Engineer: The binder covers a surface of strands and adjoining loops on a DUF1842 domain-containing protein from Desulfovibrionaceae.

The target is: MPKLIYALMCADLIIDKESSSTSFIRTIEHAVVPELPSVLPPVYFASLWDLEGNEEAPFTVSLNLTDPSGQTTLLGIQEVAPATTVLHKMNFQLPGLKVEAEGKHLVSVAIKNGDNWETMAELPIFVFKSEGTA

The starting antibody Fv is: VH: QVQLVQSGAEVKKPGASVKVSCKAFGYTFTKSFIHWVRQAPGQGLEWVGWINPKNGHTNYAQKFQGRVTMTRDTSISTAYMELSRLRSDDTAVYYCARRYDPEHGLDIWGQGTMVTVSS VL: DIQMTQSPSSVSASVGDRVTIACRASESITYNLNWYQQRPGKAPQLLIYAASFRQSGVPSRFSGSGSGTDFTLTINSLQPEDFATYYCQQLYSRHSTFGGGTKLEIK

Folding the sequences together gives this model.
């Protein structure tokens, strides 16, 4: 099973062409919205996986958003093709998160294991409604 | 095995209430949401709402807001749906169903409970 | 609420045929679309989740596709047990909704 090394949300990211190093720009832990429901601006989900000798096996990853009541929506699913490296970078550009309530939301990443999905990380995003003055 | 077992059929008069039970077997009751879905005779599926058994939070379809109450008893792994002020168009089979995880739909369904509302 | 429109409302087909059933959401639901099969007198059964993933035990002749607002269920080489009613469901919004159903009948 691939092992998740890190996962985070950020507003932008830069991959240096010479070094292949990633810079994460403005990590995201909260959002302020003028009204609810609202769609947040586009964000990145960035992750690094250690394949632990499974470089030839594809694996499937999902991203979910869980609201304060526990209701979940699926943000995306994709199969990761076999890599030729021992560490695999997986970055998603998300078009926006729909939020319907104030409070703690969780962006969760899970990996498919047989018929089950195993959560590998839960990233909190706190949503606040702005006061009525712009 | 994993299953949901519902209480038996009910016949009610208009204006009464009905409470349907849904007992879970073979999995950790508090780790999966329970949804309620109904189906009038010869009609399609209609979502009623869900309950999160872990914390008791609920979410109801607008049509049922104010008439439905969903509860659970975690000590006996049982969910309940109570529908009040019954009318003839509430006649339907009421299903409970489990959502195993965020990726899946409603993967396990109860056998259904027929509720008949007639004068 | 997000409206789910299924088409056709019914279809007649023969064993061995390929059938495609459509489901359209009134707004984007990304991949939050499930398909169910309901045989007469039985509870619905989950066929496809997350638009395209087969539930455990579902034969490979069933496939789902789509994202956003437009989704399809395809049944390749119909079998006698496939004559049933099929429903799509969105689990994207706060209030889940089902499509109106598609009845698949033997020709």
């Amino acid at each position: 099973m691939p092992k998740l090394i890190y996962a985070l949300m950020c507003a932008d990211l830069i991959i240096d062409k010479e070094s292949s190093s990633t810079s994460f720009i403005r990590t995201i832990e909260h959002a302020v919205v003028p009204e609810l429901p609202s769609v947040l601006p586009p964000v990145y989900f960035a992750s690094l996986w250690d394949l632990e000798g499974n470089e030839e096996a594809p694996f499937t990853v999902s991203l979910n958003l869980t609201d304060p009541s526990g209701q979940t929506t699926l943000l995306g699913i994709q199969e990761v093709a076999p890599a030729t490296t021992v560490l695999h970078k997986m970055n998603f550009q998300l078009p926006g998160l729909k939020v319907e309530a104030e409070g703690k939301h969780l962006v969760s990443v899970a990996i498919k294991n047989g018929d089950n999905w195993e959560t590998m990380a839960e990233l909190p995003i706190f949503v606040f409604k702005s006061e009525g003055t712009a | 095995q994993v299953q949901l077992v519902q209480s038996g059929a009910e016949v009610k008069k208009p204006g009464a209430s009905v409470k349907v039970s849904c007992k879970a077997f073979g999995y950790t009751f508090t780790k999966s949401f329970i949804h309620w879905v109904r189906q009038a005779p010869g009609q399609g599926l209609e979502w009623v709402g869900w309950i999160n058994p872990k914390n008791g939070h609920t979410n109801y379809a607008q049509k049922f807001q104010g008439r439905v109450t969903m509860t659970r008893d975690t000590s006996i792994s049982t969910a309940y749906m109570e529908l009040s002020r019954l009318r003839s168009d509430d006649t339907a089979v009421y299903y409970c169903a489990r959502r195993y995880d965020p990726e899946h739909g409603l993967d396990i369904w109860g056998q259904g409970t027929m509720v008949t509302v007639s004068s | 609420d997000i409206q789910m429109t299924q088409s056709p409302s019914s279809v007649s087909a023969s064993v061995g045929d390929r059938v495609t059933i459509a489901c359209r959401a009134s707004e984007s639901i990304t991949y939050n679309l499930n398909w169910y099969q309901q045989r007469p007198g039985k509870a619905p059964q989950l066929l496809i989740y997350a638009a395209s993933f087969r539930q455990s035990g579902v034969p490979s002749r069933f496939s789902g596709s789509g994202s956003g607002t437009d989704f399809t269920l395809t049944i390749n080489s119909l079998q006698p047990e496939d004559f049933a009613t099929y429903y799509c469901q969105q689990l994207y919004s706060r209030h889940s909704t089902f499509g109106g159903g598609t009845k698949l009948e033997i020709k």

Analyst: Every structure and binding effect here is computed by a prediction model, not measured. Numbering is sequential along each chain. Binder residues carry VH or VL, and unlabelled residues are the target's.

Engineer: Does VL N32Y bind less well than the starting baseline?

Analyst: Yes, it is predicted to bind far less well. In CDR-L1, VL Asn32 rests against Thr73 and Leu74 and hydrogen-bonds to the Leu74 backbone. The tyrosine variant has no reliable pose; perhaps its ring is too bulky so near the strand.

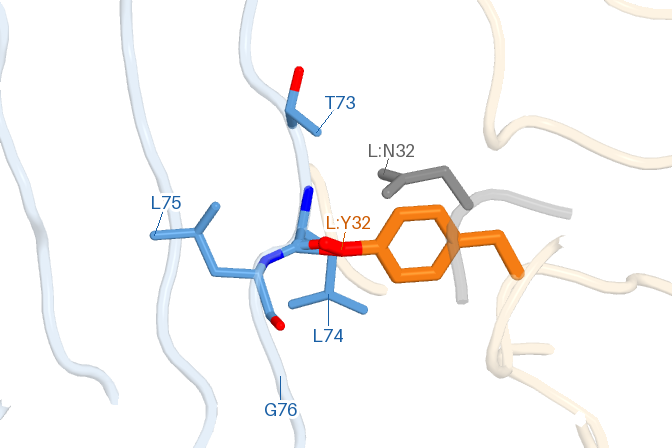
VL N32Y near Thr73, Leu74 and Gly76, with the old side chain gray, the new one orange and target residues blue. Each close-up shows one of several predicted models, with close polar atoms joined by dashes; the text follows the consensus of the predictions, so the two can differ.

Engineer: Is binding diminished with VL L91D?

Analyst: No, predicted binding is about the same, and the baseline stays. VL Leu91 in CDR-L3 only grazes Thr72 and Thr73, and aspartate grazes Thr72. VL Tyr92 gains a backbone hydrogen bond to Thr73 while VH Asn59 loses its bond to Gln71, possibly an even trade.

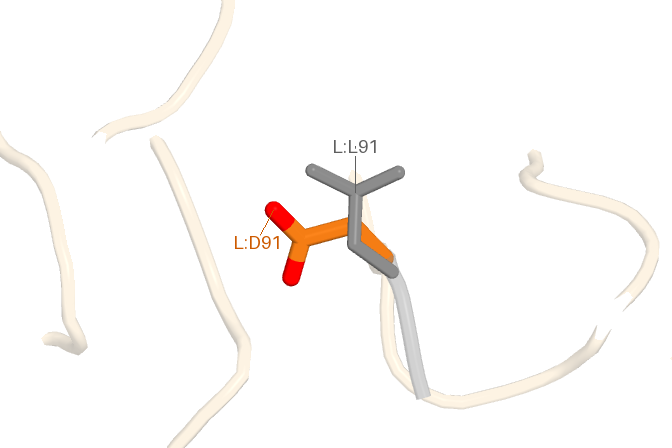
VL L91D, with no target residue close enough to draw.

Engineer: Does VL E27P with VL Y92R improve affinity?

Analyst: No, predicted affinity drops sharply, and the binder cannot be placed with confidence. In the baseline, VL Glu27 forms a salt bridge with Lys98, and VL Tyr92 lies against Thr73 and Lys98. Removing an acid and adding a positive charge near that lysine may be unfavorable, but neither mutation is isolated.

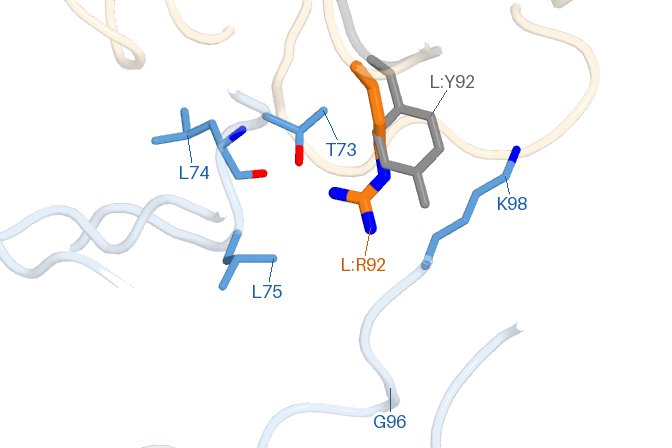
VL Y92R laid onto the earlier pose, near Thr73, Leu75 and Lys98.

Engineer: Claim: VL N32L is a better binder than the baseline. Agree or disagree?

Analyst: Disagree; modelled binding is far worse, again without a dependable pose. Leucine is close to asparagine in size, but its side chain cannot hydrogen-bond to Leu74. Together with the tyrosine result, this suggests that the small polar amide matters.

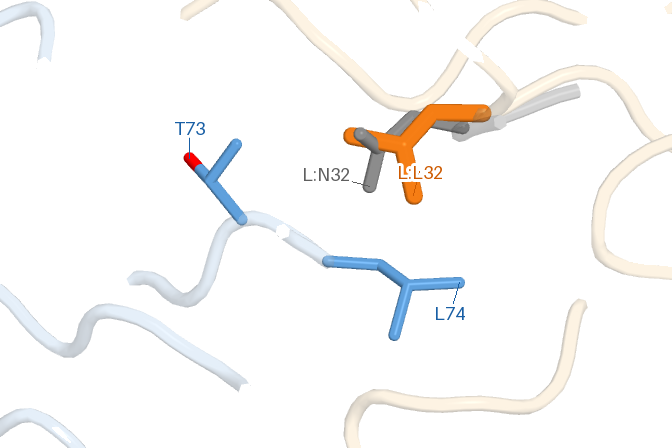
VL N32L beside Thr73 and Leu74.

Engineer: Does VH H57Y bind less well than the baseline?

Analyst: No, it is predicted to bind better and becomes the baseline. VH His57 in CDR-H2 hardly reaches Ser69, whereas tyrosine settles against it. The larger ring probably covers that target loop more fully.

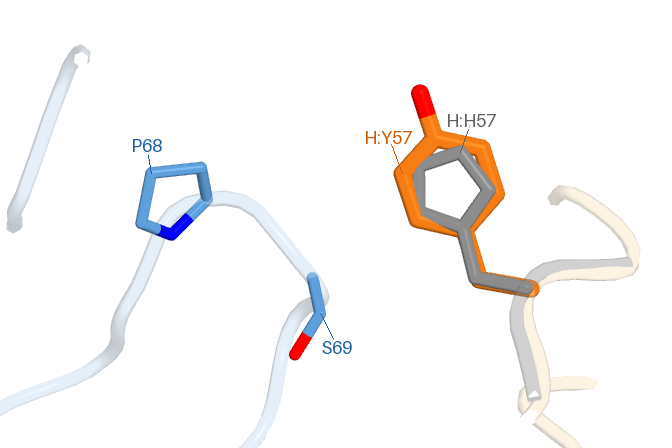
VH H57Y beside Pro68 and Ser69.

Engineer: Is binding diminished with VL L91R plus VL S93Y?

Analyst: No, predicted binding is greatly enhanced, and both carry forward. VL Arg91 hydrogen-bonds to the Thr72 backbone, where leucine made only glancing contact. VL Tyr93 keeps serine's backbone bond to Gln71, adds another to Thr73, and lies against Leu65, Thr73 and Lys98, also bonding to the Lys98 backbone. VH Arg99 loses its bond to the Thr72 backbone. Longer side chains plausibly fill unused space, though the credit cannot be divided.

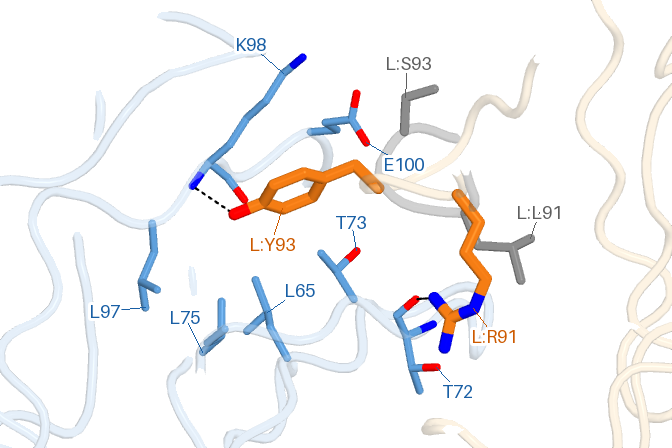
VL L91R and VL S93Y among Leu65, Thr72, Thr73 and Lys98.

Engineer: Does VL Y92P with VL Y93W improve affinity?

Analyst: No, computed affinity falls steeply. VL Pro92 trades ring packing on Thr73 for a backbone hydrogen bond. VL Trp93 keeps the tyrosine's packing partners and adds Glu100, but loses the bonds to Thr73 and Lys98. VH Trp50 gains a bond to Gln71. Proline may constrain CDR-L3, or tryptophan may fit poorly; this round cannot separate them.

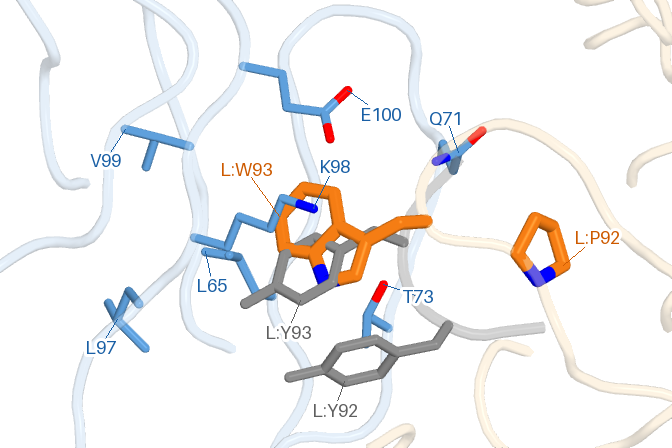
VL Y92P and VL Y93W near Leu65, Thr73, Lys98 and Glu100.

Engineer: Claim: VH E103I binds better than the baseline. Agree or disagree?

Analyst: Agree, it is predicted to bind better, and it is kept. VH Glu103 in CDR-H3 hydrogen-bonds to Ser62 and Asn64 and touches Trp117. Isoleucine gives up those bonds and nestles against Asn64 and Trp117, so a nonpolar group may suit the indole's surroundings. Nearby, VH His104 gains a bond to the Asp115 backbone, VH Arg99 shifts a bond from Thr72 to Gln71, and VH Pro102 leaves Asn64.

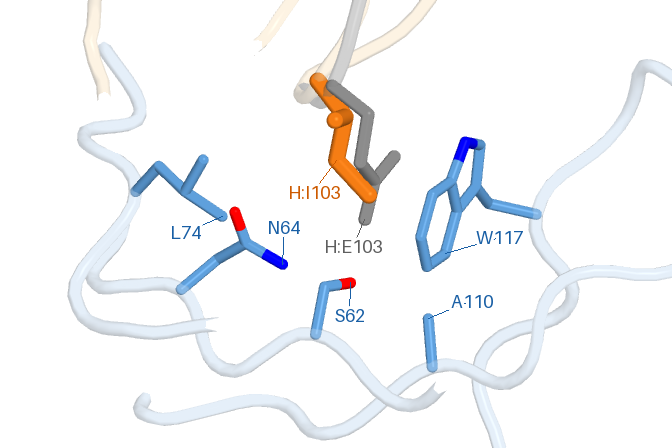
VH E103I near Ser62, Asn64 and Trp117.

Engineer: Does VH F33E with VL Y31V bind less well?

Analyst: Yes, far less well in the prediction. VH Phe33 in CDR-H1 covers Gly70 and Gln71, while VL Tyr31 covers Leu74, Gly76 and Ile77. Their replacements scarcely reach the target, and VL Thr30 loses its bond to Leu74 amid other shifts. Lost aromatic coverage is a likely cause, with each ring's share unknown.

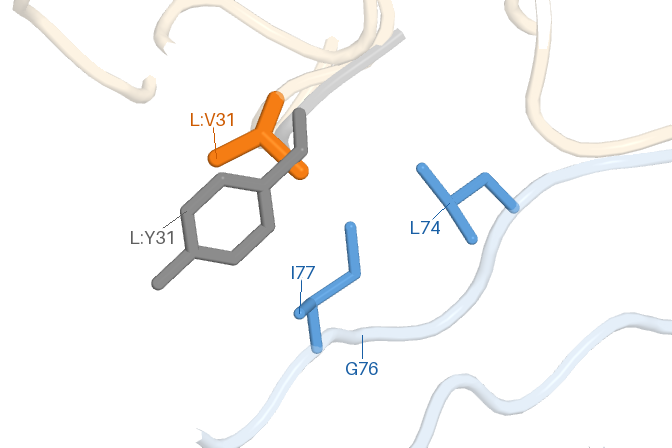
VL Y31V beside Leu74, Gly76 and Ile77.

Engineer: Is binding diminished with VL Y93F?

Analyst: No, predicted binding is essentially undiminished, though the baseline keeps tyrosine. Phenylalanine retains the packing and both backbone bonds, and also touches Glu100. The hydroxyl's bond to Lys98 goes, as does the salt bridge from VL Arg94 to Asp67. The ring seems to matter more than its hydroxyl.

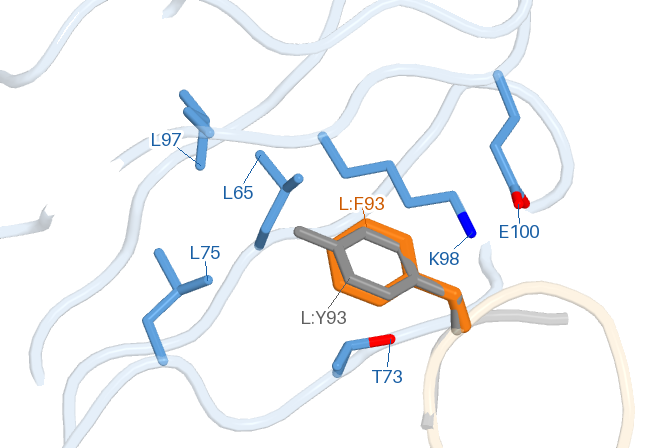
VL Y93F among Leu65, Thr73, Lys98 and Glu100.

Engineer: Does VL T30K with VL R94Y improve affinity?

Analyst: No, a large drop is predicted. VL Lys30 leans on Leu75, where threonine bonded to the Leu74 backbone. VL Tyr94 touches Asp67 and Glu100 and hydrogen-bonds to Asp67, but lacks arginine's salt bridges to both acids. Either loss could be responsible.

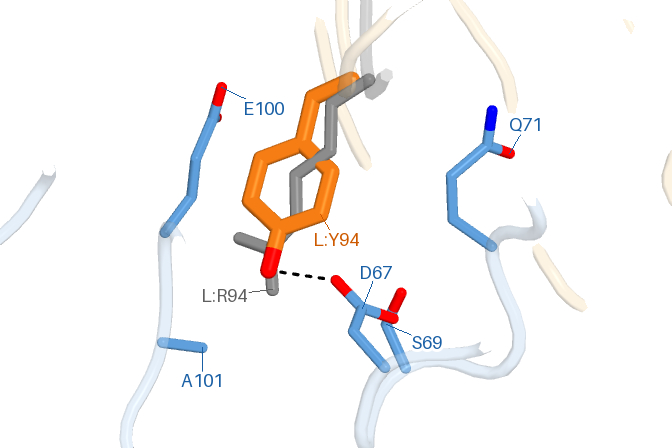
VL R94Y near Asp67, Gln71 and Glu100.

Engineer: Claim: VL R94K is a better binder than the baseline. Agree or disagree?

Analyst: Disagree; it is expected to bind worse. Lysine still touches Glu100 and makes a backbone bond to Gln71, yet forms neither salt bridge. Contacts elsewhere with Asn64, Gln71 and Ile77 also go. Charge alone appears insufficient; arginine's broader guanidinium may reach these acids better.

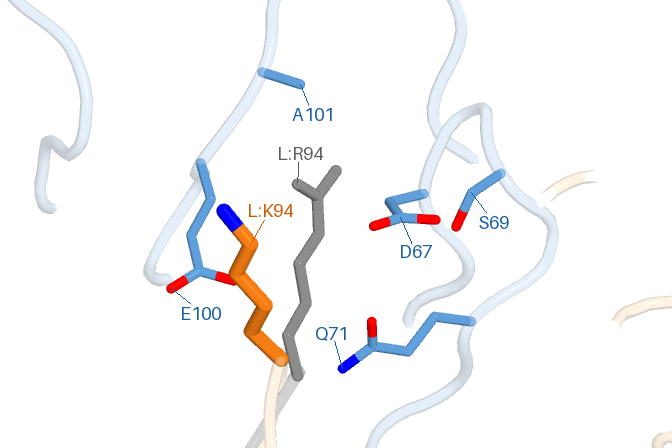
VL R94K near Asp67, Gln71 and Glu100.

Engineer: Does VH H104K bind less well than the baseline?

Analyst: No, modelled binding is better, and the mutation is kept. Both side chains hydrogen-bond from CDR-H3 to the Asp115 backbone, and VH Arg99 loses its bond to Gln71, so the contacts do not explain the gain. Attraction between lysine and the aspartate is one possibility.

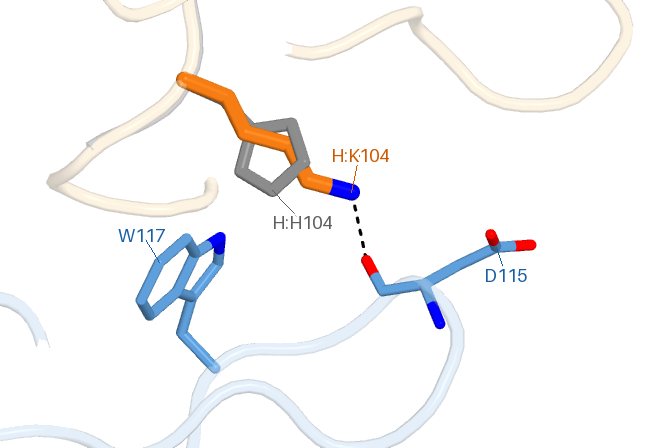
VH H104K beside Asp115 and Trp117.

Engineer: Is binding diminished with VH R99K plus VL Y49L?

Analyst: Yes, predicted binding is greatly diminished. Arginine and lysine at VH position 99 both just brush Gln71 and Thr72. The framework residue VL Tyr49 rests on Trp117 and hydrogen-bonds to it, whereas leucine makes no lasting contact. VL Tyr31 also leaves Ile77. The lost Trp117 contact is the more visible change, but either mutation may contribute.

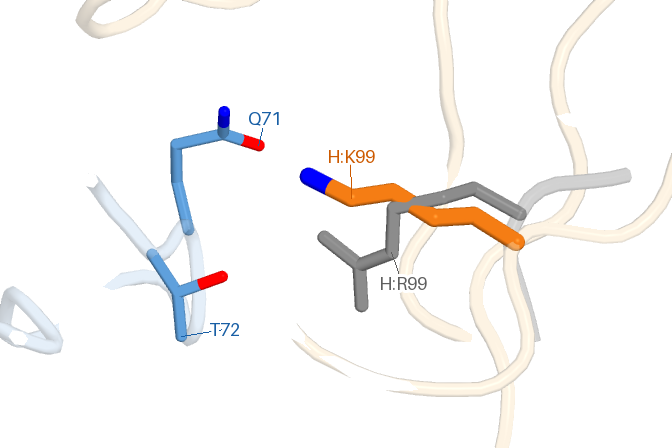
VH R99K beside Gln71 and Thr72.

Engineer: Which design ranks best overall?

Analyst: The one carrying VH H57Y, E103I and H104K with VL L91R and S93Y. It is predicted to bind far better than the start, with a confidently modelled interface.

Its sequence is: VH: QVQLVQSGAEVKKPGASVKVSCKAFGYTFTKSFIHWVRQAPGQGLEWVGWINPKNGYTNYAQKFQGRVTMTRDTSISTAYMELSRLRSDDTAVYYCARRYDPIKGLDIWGQGTMVTVSS VL: DIQMTQSPSSVSASVGDRVTIACRASESITYNLNWYQQRPGKAPQLLIYAASFRQSGVPSRFSGSGSGTDFTLTINSLQPEDFATYYCQQRYYRHSTFGGGTKLEIK

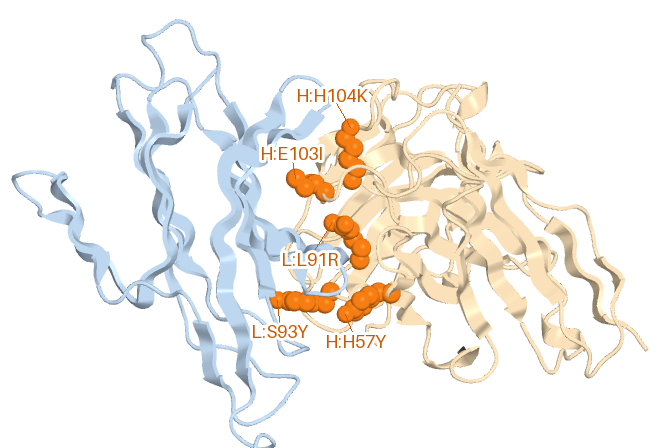
The final complex, with the target pale blue, the binder pale orange and side chains that differ from the start as orange spheres.

Engineer: What does this target want from a binder?

Analyst: The predictions favor hydrogen bonds to its exposed strand backbone, from VL Thr30 and VL Asn32 to Leu74 and from VL Arg91 to Thr72. Around these they favor aromatic cover: VH Tyr57 on Ser69, VH Phe33 on Gly70 and Gln71, VL Tyr31 on Gly76 and Ile77, VL Tyr92 on Thr73, and tyrosine or phenylalanine at VL position 93. They also favor VH Ile103 and VL Tyr49 against Trp117, VL Arg94 by Asp67 and Glu100, and VH Lys104 by Asp115.

They argue against tyrosine or leucine in place of VL Asn32, and lysine in place of VL Arg94. Stripping aromatic contacts or putting proline or arginine at VL position 92 also looks unfavorable, though that evidence comes only from paired mutations.